Interviewer: The target is an N-acetyltransferase from Peribacillus frigoritolerans: MRQERPEEYKTTEEVTQKAFLNEEYSDKKEHLLVNRIRKSEAFIPELSLVAIDQGNEIVGHILLSKITIVDNNKVVDSLALAPVSVAPDHQKKGIGSQLIHDALKKARKRKINISPQGIDLTINSLF

The starting design is a minibinder of 86 residues: MTKAEAYIRLIRGTIELYFKLAENLSAKIVMNFMKPILKEAKKELSKEEIKEFRRLFRELIESYKNQYSKEEIQEMLDFHDKIINN

Co-folded model of the target and the binder:
């Protein structure tokens, strides 16, 4: 798995849109939310990851983002999990779980430049 | 912060992101995005940590009682139970 490239945004949108076509609780707008995140302060490019198959095709995408929350009367940064997408013919093979694990591990390793008391505490606790 | 608390923080942050940026945040949409987090938590938490996670999850979801009906709150709790207990 690797970081998404800007030239891949349209391909990732297509994978995201297709990933939720058969999901009962989906409103079928997850790809639109991804685009809205990319244009917002929540976007962390280093935490937009793609899963690549043997043929070098994008078959999955995850986006970890940031958000502020109130914790113990303090405003702190926290992680949010934007849509996790796996191409329909690659689903139920553990790719979604692997994307989540790799994104969280990368966030921990890189110490993504976010409030030291928010995301760092969460990330350190997950591992 | 415990490992269970960390997964709850991730769910909370995700709910807040969706409130800020999504066009629709029905209870079903919330259940849809929390599904992969619940599956990861089930995989990674010990049986003892799952007990703490269940308690904290109920507290978190019930904290949104001003945003969702009692029926919607119960749906989200039932959805959690379906995933965590399977």
């Amino acid at each position: 798995m690797r970081q998404e490239r800007p030239e891949e945004y349209k391909t990732t949108e297509e994978v995201t849109q297709k990933a939720f076509l058969n999901e009962e609780y989906s409103d079928k707008k997850e790809h639109l939310l991804v685009n809205r995140i990319r244009k917002s302060e929540a976007f962390i490019p280093e935490l937009s990851l793609v899963a690549i198959d043997q043929g070098n095709e994008i078959v999955g995408h995850i986006l970890l983002s940031k958000i502020t929350i109130v914790d113990n009367n303090k405003v702190v940064d926290s992680l949010a999990l934007a849509p996790v997408s796996v191409a329909p013919d690659h689903q139920k093979k553990g790719i979604g779980s692997q994307l989540i694990h790799d994104a969280l591990k990368k966030a921990r390793k890189r110490k993504i430049n976010i409030s030291p008391q928010g995301i760092d505490l969460t990330i350190n606790s997950l591992f | 912060m415990t490992k269970a608390e960390a997964y709850i923080r991730l769910i909370r942050g995700t709910i807040e992101l969706y409130f800020k940026l999504a066009e629709n945040l029905s209870a079903k949409i919330v259940m849809n995005f929390m599904k992969p987090i619940l599956k990861e938590a089930k995989k990674e938490l010990s049986k003892e940590e799952i007990k703490e996670f269940r308690r904290l999850f109920r507290e978190l979801i019930e904290s949104y009682k001003n945003q969702y009906s009692k029926e919607e709150i119960q749906e989200m709790l039932d959805f959690h139970d379906k995933i965590i207990n399977n």

Where do they meet?

Designer: The binder's first helix lies across the target's strand residues Ile67, Ile69 and Leu79 to Leu81, reaching target Leu126 at one end and Arg36 at the other. Its second helix meets the target loop around Tyr25. Every structure and binding outcome here is computed, and none is measured.

Interviewer: Classify the effect of M1I, K3I and R12W together on binding: increased, decreased or unchanged?

Designer: Sharply decreased, in the prediction. At the binder's N-terminus, Ile1 trades target Leu121 and Thr122 for Ile123, and Ile3 only grazes target Leu126. In the first helix, Trp12 gains packing but loses arginine's hydrogen bond to the target's Val70 backbone. No single mutation can be blamed, and the starting design remains the parent sequence.

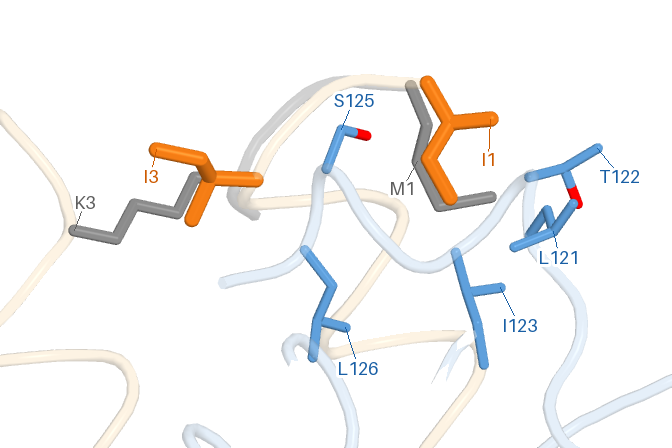
M1I and K3I near target Leu121, Ser125 and Leu126, with old side chains gray, new ones orange and target residues blue. Dashes in these pictures mark polar contacts in a single prediction; only those that persist from model to model count as bonds in the text.

Interviewer: In the model, does L21F tighten or loosen the complex?

Designer: It tightens the modelled complex. At the end of the first helix, phenylalanine keeps leucine's contacts with target Arg36 and Ile37 and also reaches Ser40 and Ala42. The larger ring probably fills this hollow better. This mutant becomes the parent sequence.

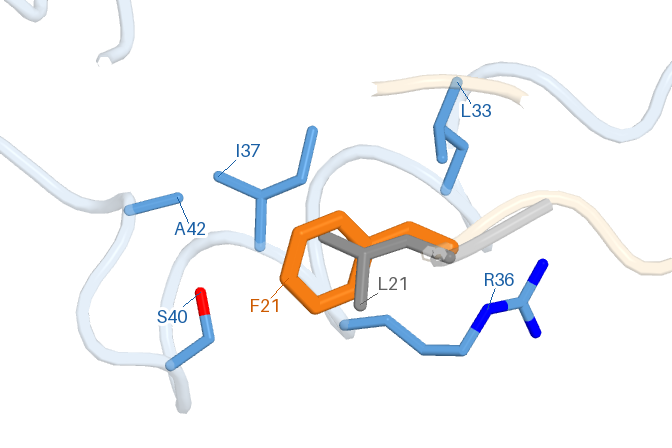
L21F beside target Arg36, Ile37, Ser40 and Ala42.

Interviewer: Would L10F, F19R and N32Q disrupt binding?

Designer: No, they enhance predicted binding. In the first helix, Phe10 retains target Leu79 and Ala80 and adds Leu64, Leu81 and Leu104, a greasy pocket suited to a ring. Position 19 has no lasting contact either way. In the second helix, Gln32 swaps target Ser26 and Glu30 for Phe20. Phe10 is a plausible contributor, but it isn't isolated. All three join the parent sequence.

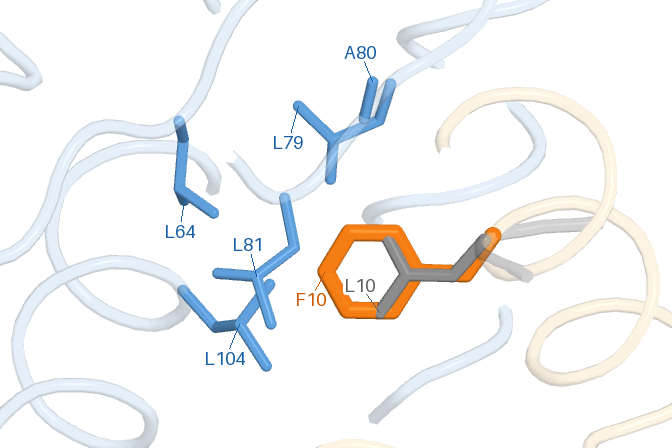
L10F among target Leu64, Leu79, Leu81 and Leu104.

Interviewer: In which direction does F21Q push binding?

Designer: Steeply downward, by prediction. Glutamine hydrogen-bonds to target Arg36 but gives up Ile37, Ser40 and Ala42. That bond apparently cannot replace the ring's nonpolar packing, so Phe21 stays.

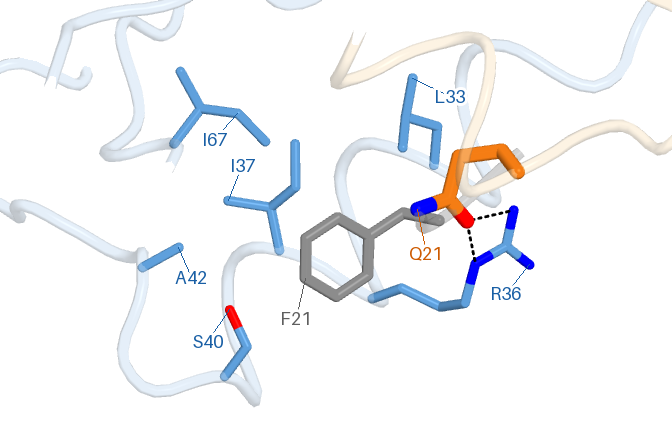
F21Q near target Leu33, Arg36 and Ile37.

Interviewer: How would you classify H80K?

Designer: Predicted binding is essentially unchanged. Neither side chain at this fourth-helix position holds on to the target, which probably explains the indifference. The parent sequence keeps histidine.

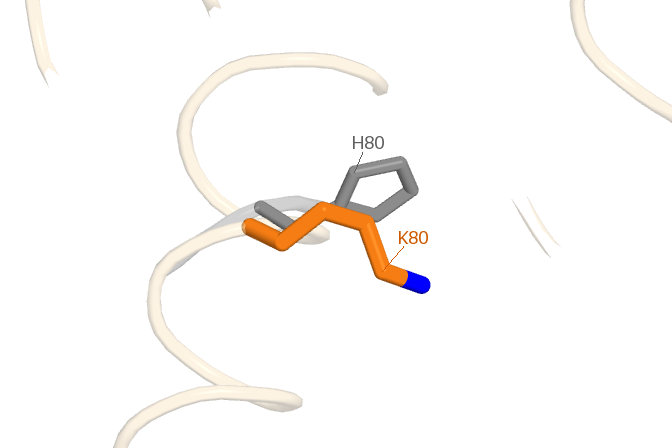
H80K, with no target residue near enough to draw.

Interviewer: Do Y7F, F10Y and L17M, all in the first helix, tighten or loosen the complex?

Designer: They loosen the modelled complex greatly, and the binder shifts. Phe7 moves from target Leu126 to Leu121. Tyr10 leaves the target's Leu64 and Leu104 and hydrogen-bonds to its Leu79 backbone, while Met17 loses target Ser65, Ala80 and Ala82. A hydroxyl may suit the leucine pocket poorly, though the effects are entangled. None is kept.

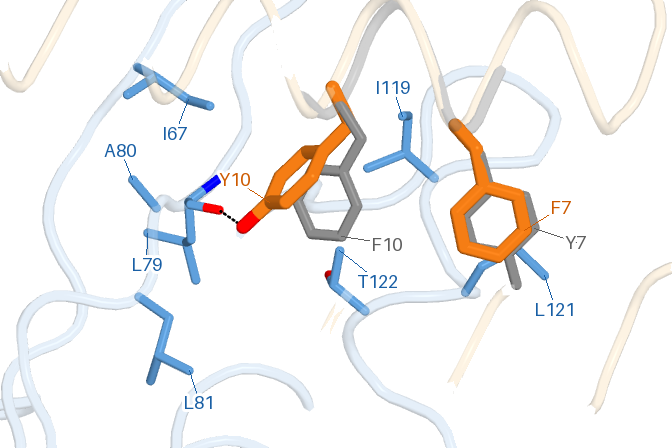
F10Y and Y7F near target Leu79 and Leu121, with the old binder laid onto the new pose.

Interviewer: Would G13A disrupt binding?

Designer: No, predicted binding looks undisturbed. This first-helix glycine only skims the target's strands, and alanine settles against target Ala80. A methyl seems to fit without benefit, so glycine stays.

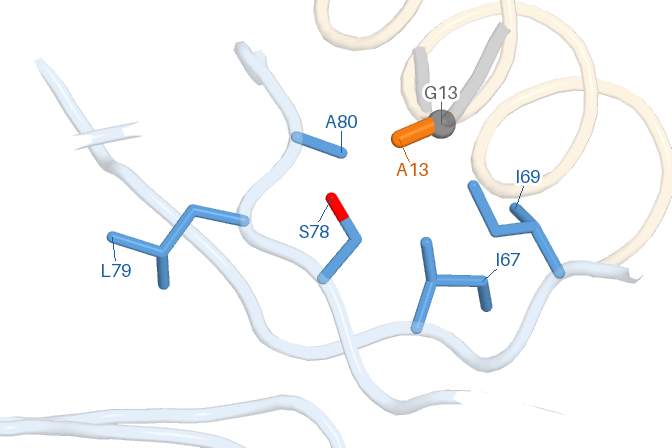
G13A facing target Ile67, Ile69 and Ala80.

Interviewer: Which way does Q32G push binding?

Designer: Nowhere; the prediction stays about level. Glycine loses target Phe20 and hardly reaches Tyr25, suggesting that glutamine's packing contributes little. The parent sequence still keeps Gln32.

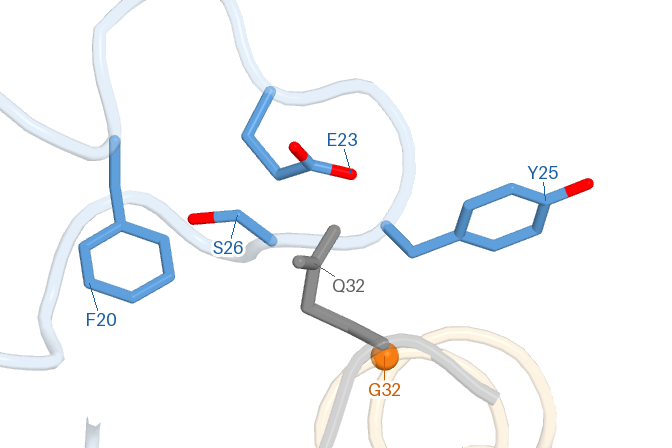
Q32G beside target Phe20 and Tyr25.

Interviewer: Is binding increased, decreased or unchanged by F10L, F21L and I29S?

Designer: Decreased, the model says. Leu10 no longer reaches target Leu64, Leu81 or Leu104, and Leu21 misses target Ser40 and Ala42. In the second helix, Ser29 largely releases target Asp27. The result fits the idea that the rings fill space better, without separating the causes. All three are dropped.

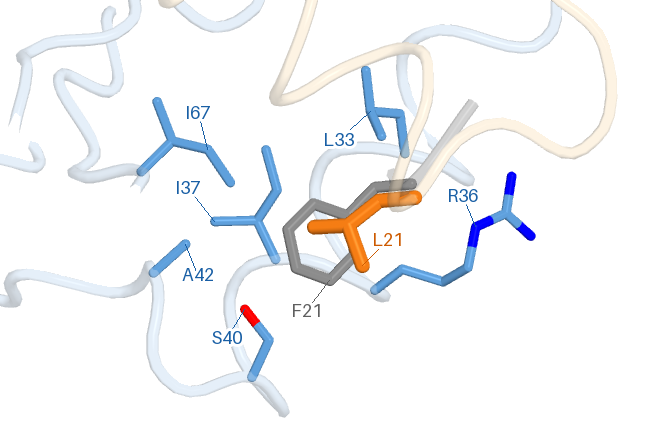
F21L near target Arg36, Ile37, Ser40 and Ala42.

Interviewer: Does K3L tighten or loosen the complex?

Designer: Neither; the modelled complex holds about as well. Lysine rests on target Leu126, whereas leucine just brushes Ser125. That contact looks dispensable, but Lys3 remains.

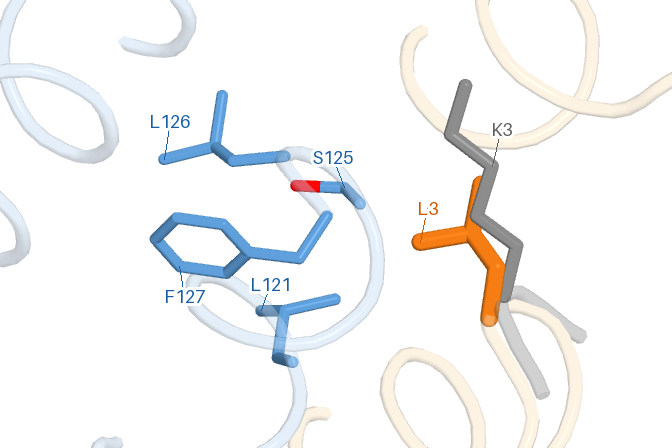
K3L near target Ser125 and Leu126.

Interviewer: Would K3I, L17F and K43D disrupt binding?

Designer: Yes, predicted binding is badly disrupted. Ile3 slackens against target Leu126, Phe17 exchanges target Ala82 for Ile67, and Asp43 in the second helix loses lysine's faint touch on target Ser97 and His101. Position 17 may be particular about shape, but these contacts don't clearly explain so large a fall. The parent sequence stands.

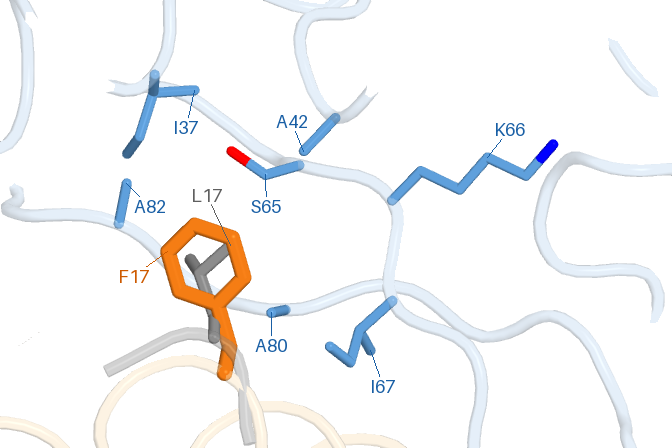
L17F among target Ile37, Ser65, Ile67 and Ala82.

Interviewer: In which direction does M31L move binding?

Designer: It stays put in the prediction. Both side chains lean from the second helix onto target Tyr25, so either nonpolar group seems adequate. Methionine is retained.

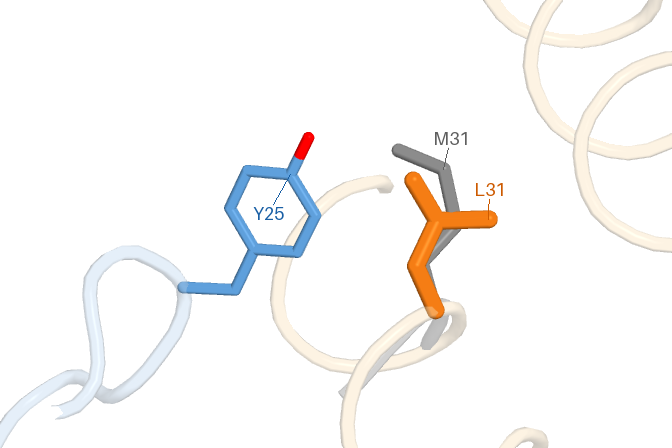
M31L against target Tyr25.

Interviewer: How would you classify F21K?

Designer: Predicted binding is greatly decreased. The backbone hydrogen bond to target Arg36 survives, but all the ring's packing disappears. Lysine also brings positive charge near that arginine, although lost packing is the explanation it shares with glutamine. Phe21 stays.

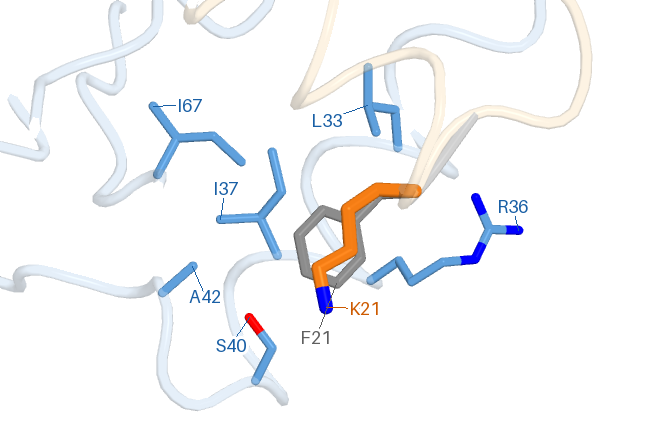
F21K near target Arg36, Ile37 and Ala42.

Interviewer: Does L17H tighten or loosen the complex?

Designer: It loosens the modelled complex severely, and the binder changes position. Histidine hydrogen-bonds to target Ser65 and the Lys66 backbone but abandons Ile37 and Ala82, while binder Phe10 loses target Leu64. Leucine's compact, nonpolar shape seems to seat the helix better, and it is kept.

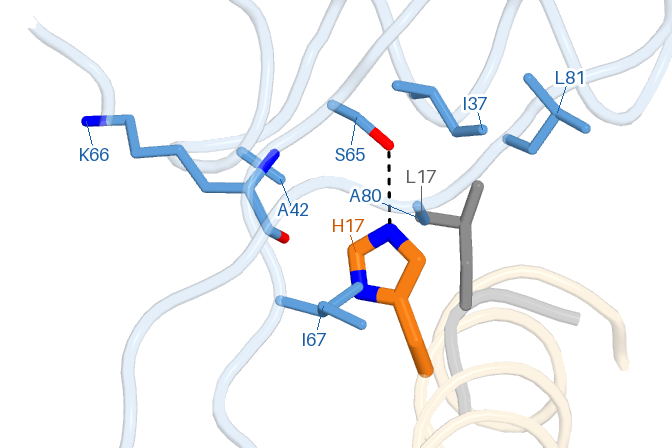
L17H near target Ser65, Lys66 and Ile67.

Interviewer: Would A6T, F21I and Q32I disrupt binding?

Designer: Yes, heavily, according to the model. In the first helix, Thr6 loses target Ser125. Ile21 loses target Ser40, Ala42 and the hydrogen bond to Arg36, while Ile32 spreads further over the target's Tyr25 loop. Shrinking position 21 is a reasonable suspect, though not isolated here. None carries forward.

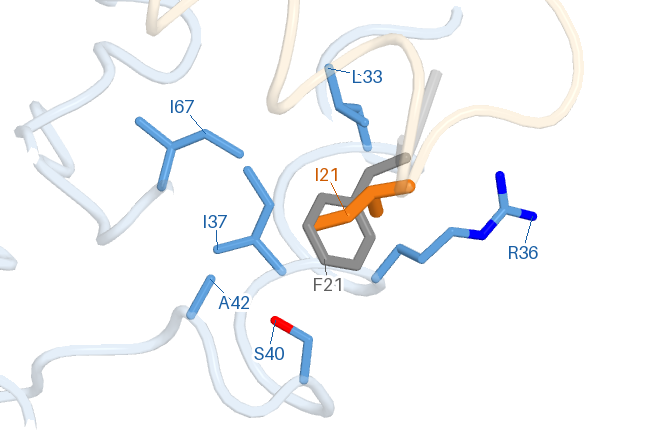
F21I beside target Arg36, Ile37 and Ser40.

Interviewer: Which way do T14V, F21Q and I37L push binding?

Designer: Far downward in the prediction, with no trustworthy placement of the binder, so new contacts can't be read. In the parent sequence, Thr14 in the first helix and Ile37 in the second both touch target Leu81, and valine lacks threonine's hydrogen-bonding hydroxyl. F21Q already fares badly alone, leaving the other mutations' roles unknown. All are discarded.

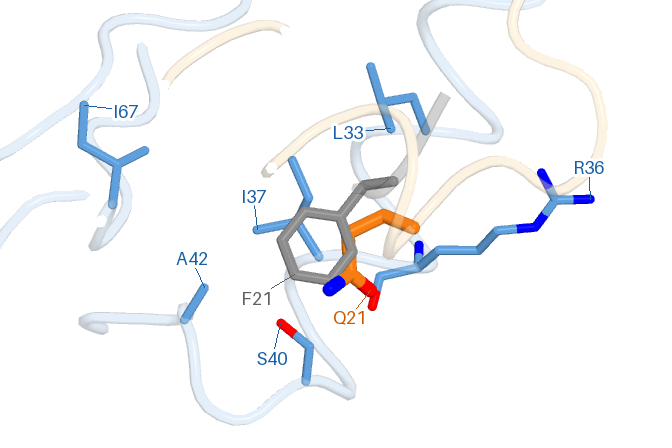
F21Q with target Arg36, Ile37 and Ala42.

Interviewer: Classify A6W, A22K and Q32A together.

Designer: Predicted binding is strongly decreased, and the pose moves. Trp6 leaves target Ser125 and Leu126 for Ala107 and Arg108. Lys22, in the loop after the first helix, trades target Leu33 for a salt bridge with Asp27, and Ala32 loses contact. Tryptophan may be too bulky for alanine's place, but that is only an inference. The parent sequence is unaltered.

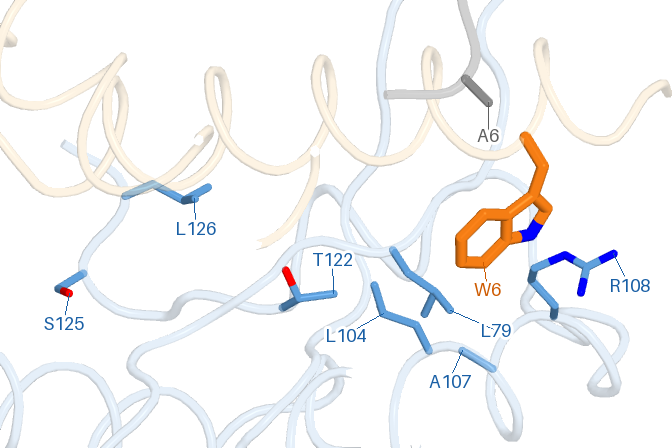
A6W near target Ala107, Arg108, Ser125 and Leu126.

Interviewer: Do F10Y, A22Q and E44K tighten or loosen the complex?

Designer: They loosen the modelled complex substantially and displace the binder. Tyr10 again leaves the pocket around target Leu64 and Leu104 and bonds to the Leu79 backbone. Gln22 keeps target Leu33, while Lys44 in the second helix loses glutamate's hydrogen bond to target His101. Both Tyr10 mutants shift, which casts suspicion on the hydroxyl, though each carries other mutations. These three are left out.

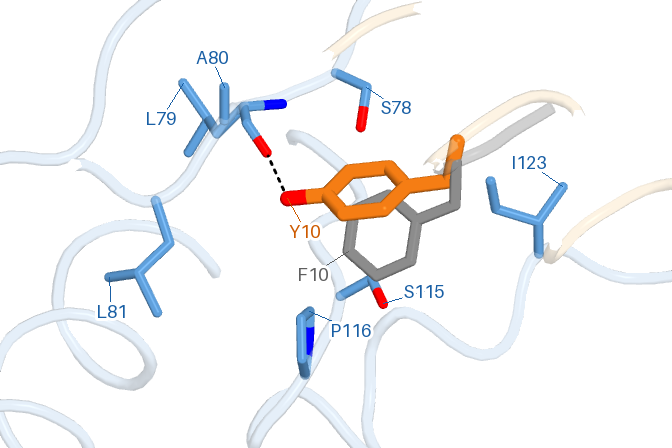
F10Y near target Leu79, Leu81 and Ile123, with the old binder laid onto the new pose.

Interviewer: Which design is best overall?

Designer: The one carrying L10F, F19R, L21F and N32Q, which has a confidently modelled interface and better predicted binding than the start: MTKAEAYIRFIRGTIELYRKFAENLSAKIVMQFMKPILKEAKKELSKEEIKEFRRLFRELIESYKNQYSKEEIQEMLDFHDKIINN

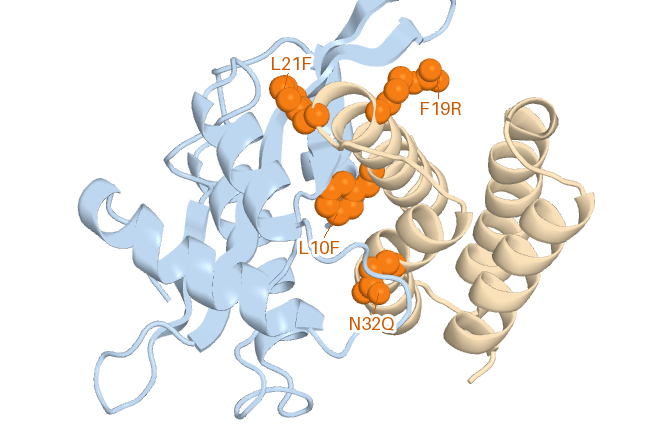
The final complex, with the target pale blue, the binder pale orange and side chains that differ from the start as orange spheres.

Interviewer: What does this target want from a binder?

Designer: The predictions favor nonpolar packing along the first helix. The clearest preference is phenylalanine at binder position 21, against target Arg36, Ile37, Ser40 and Ala42. Leucine is favored at 17, beside target Ile37, Ala80 and Ala82. Phenylalanine at 10 fills the target's leucine pocket, though its support comes only from combined mutations. Binder Arg12, Thr14 and Glu44 supply polar contacts whose separate worth is untested, while positions 3, 13, 31, 32 and 80 each tolerate the substitution tried alone.

The models argue against polar or charged side chains at 21 and histidine at 17, and more tentatively against tyrosine at 10 and bulk at 6. At the nonpolar anchors, a new hydrogen bond does not appear to repay lost packing.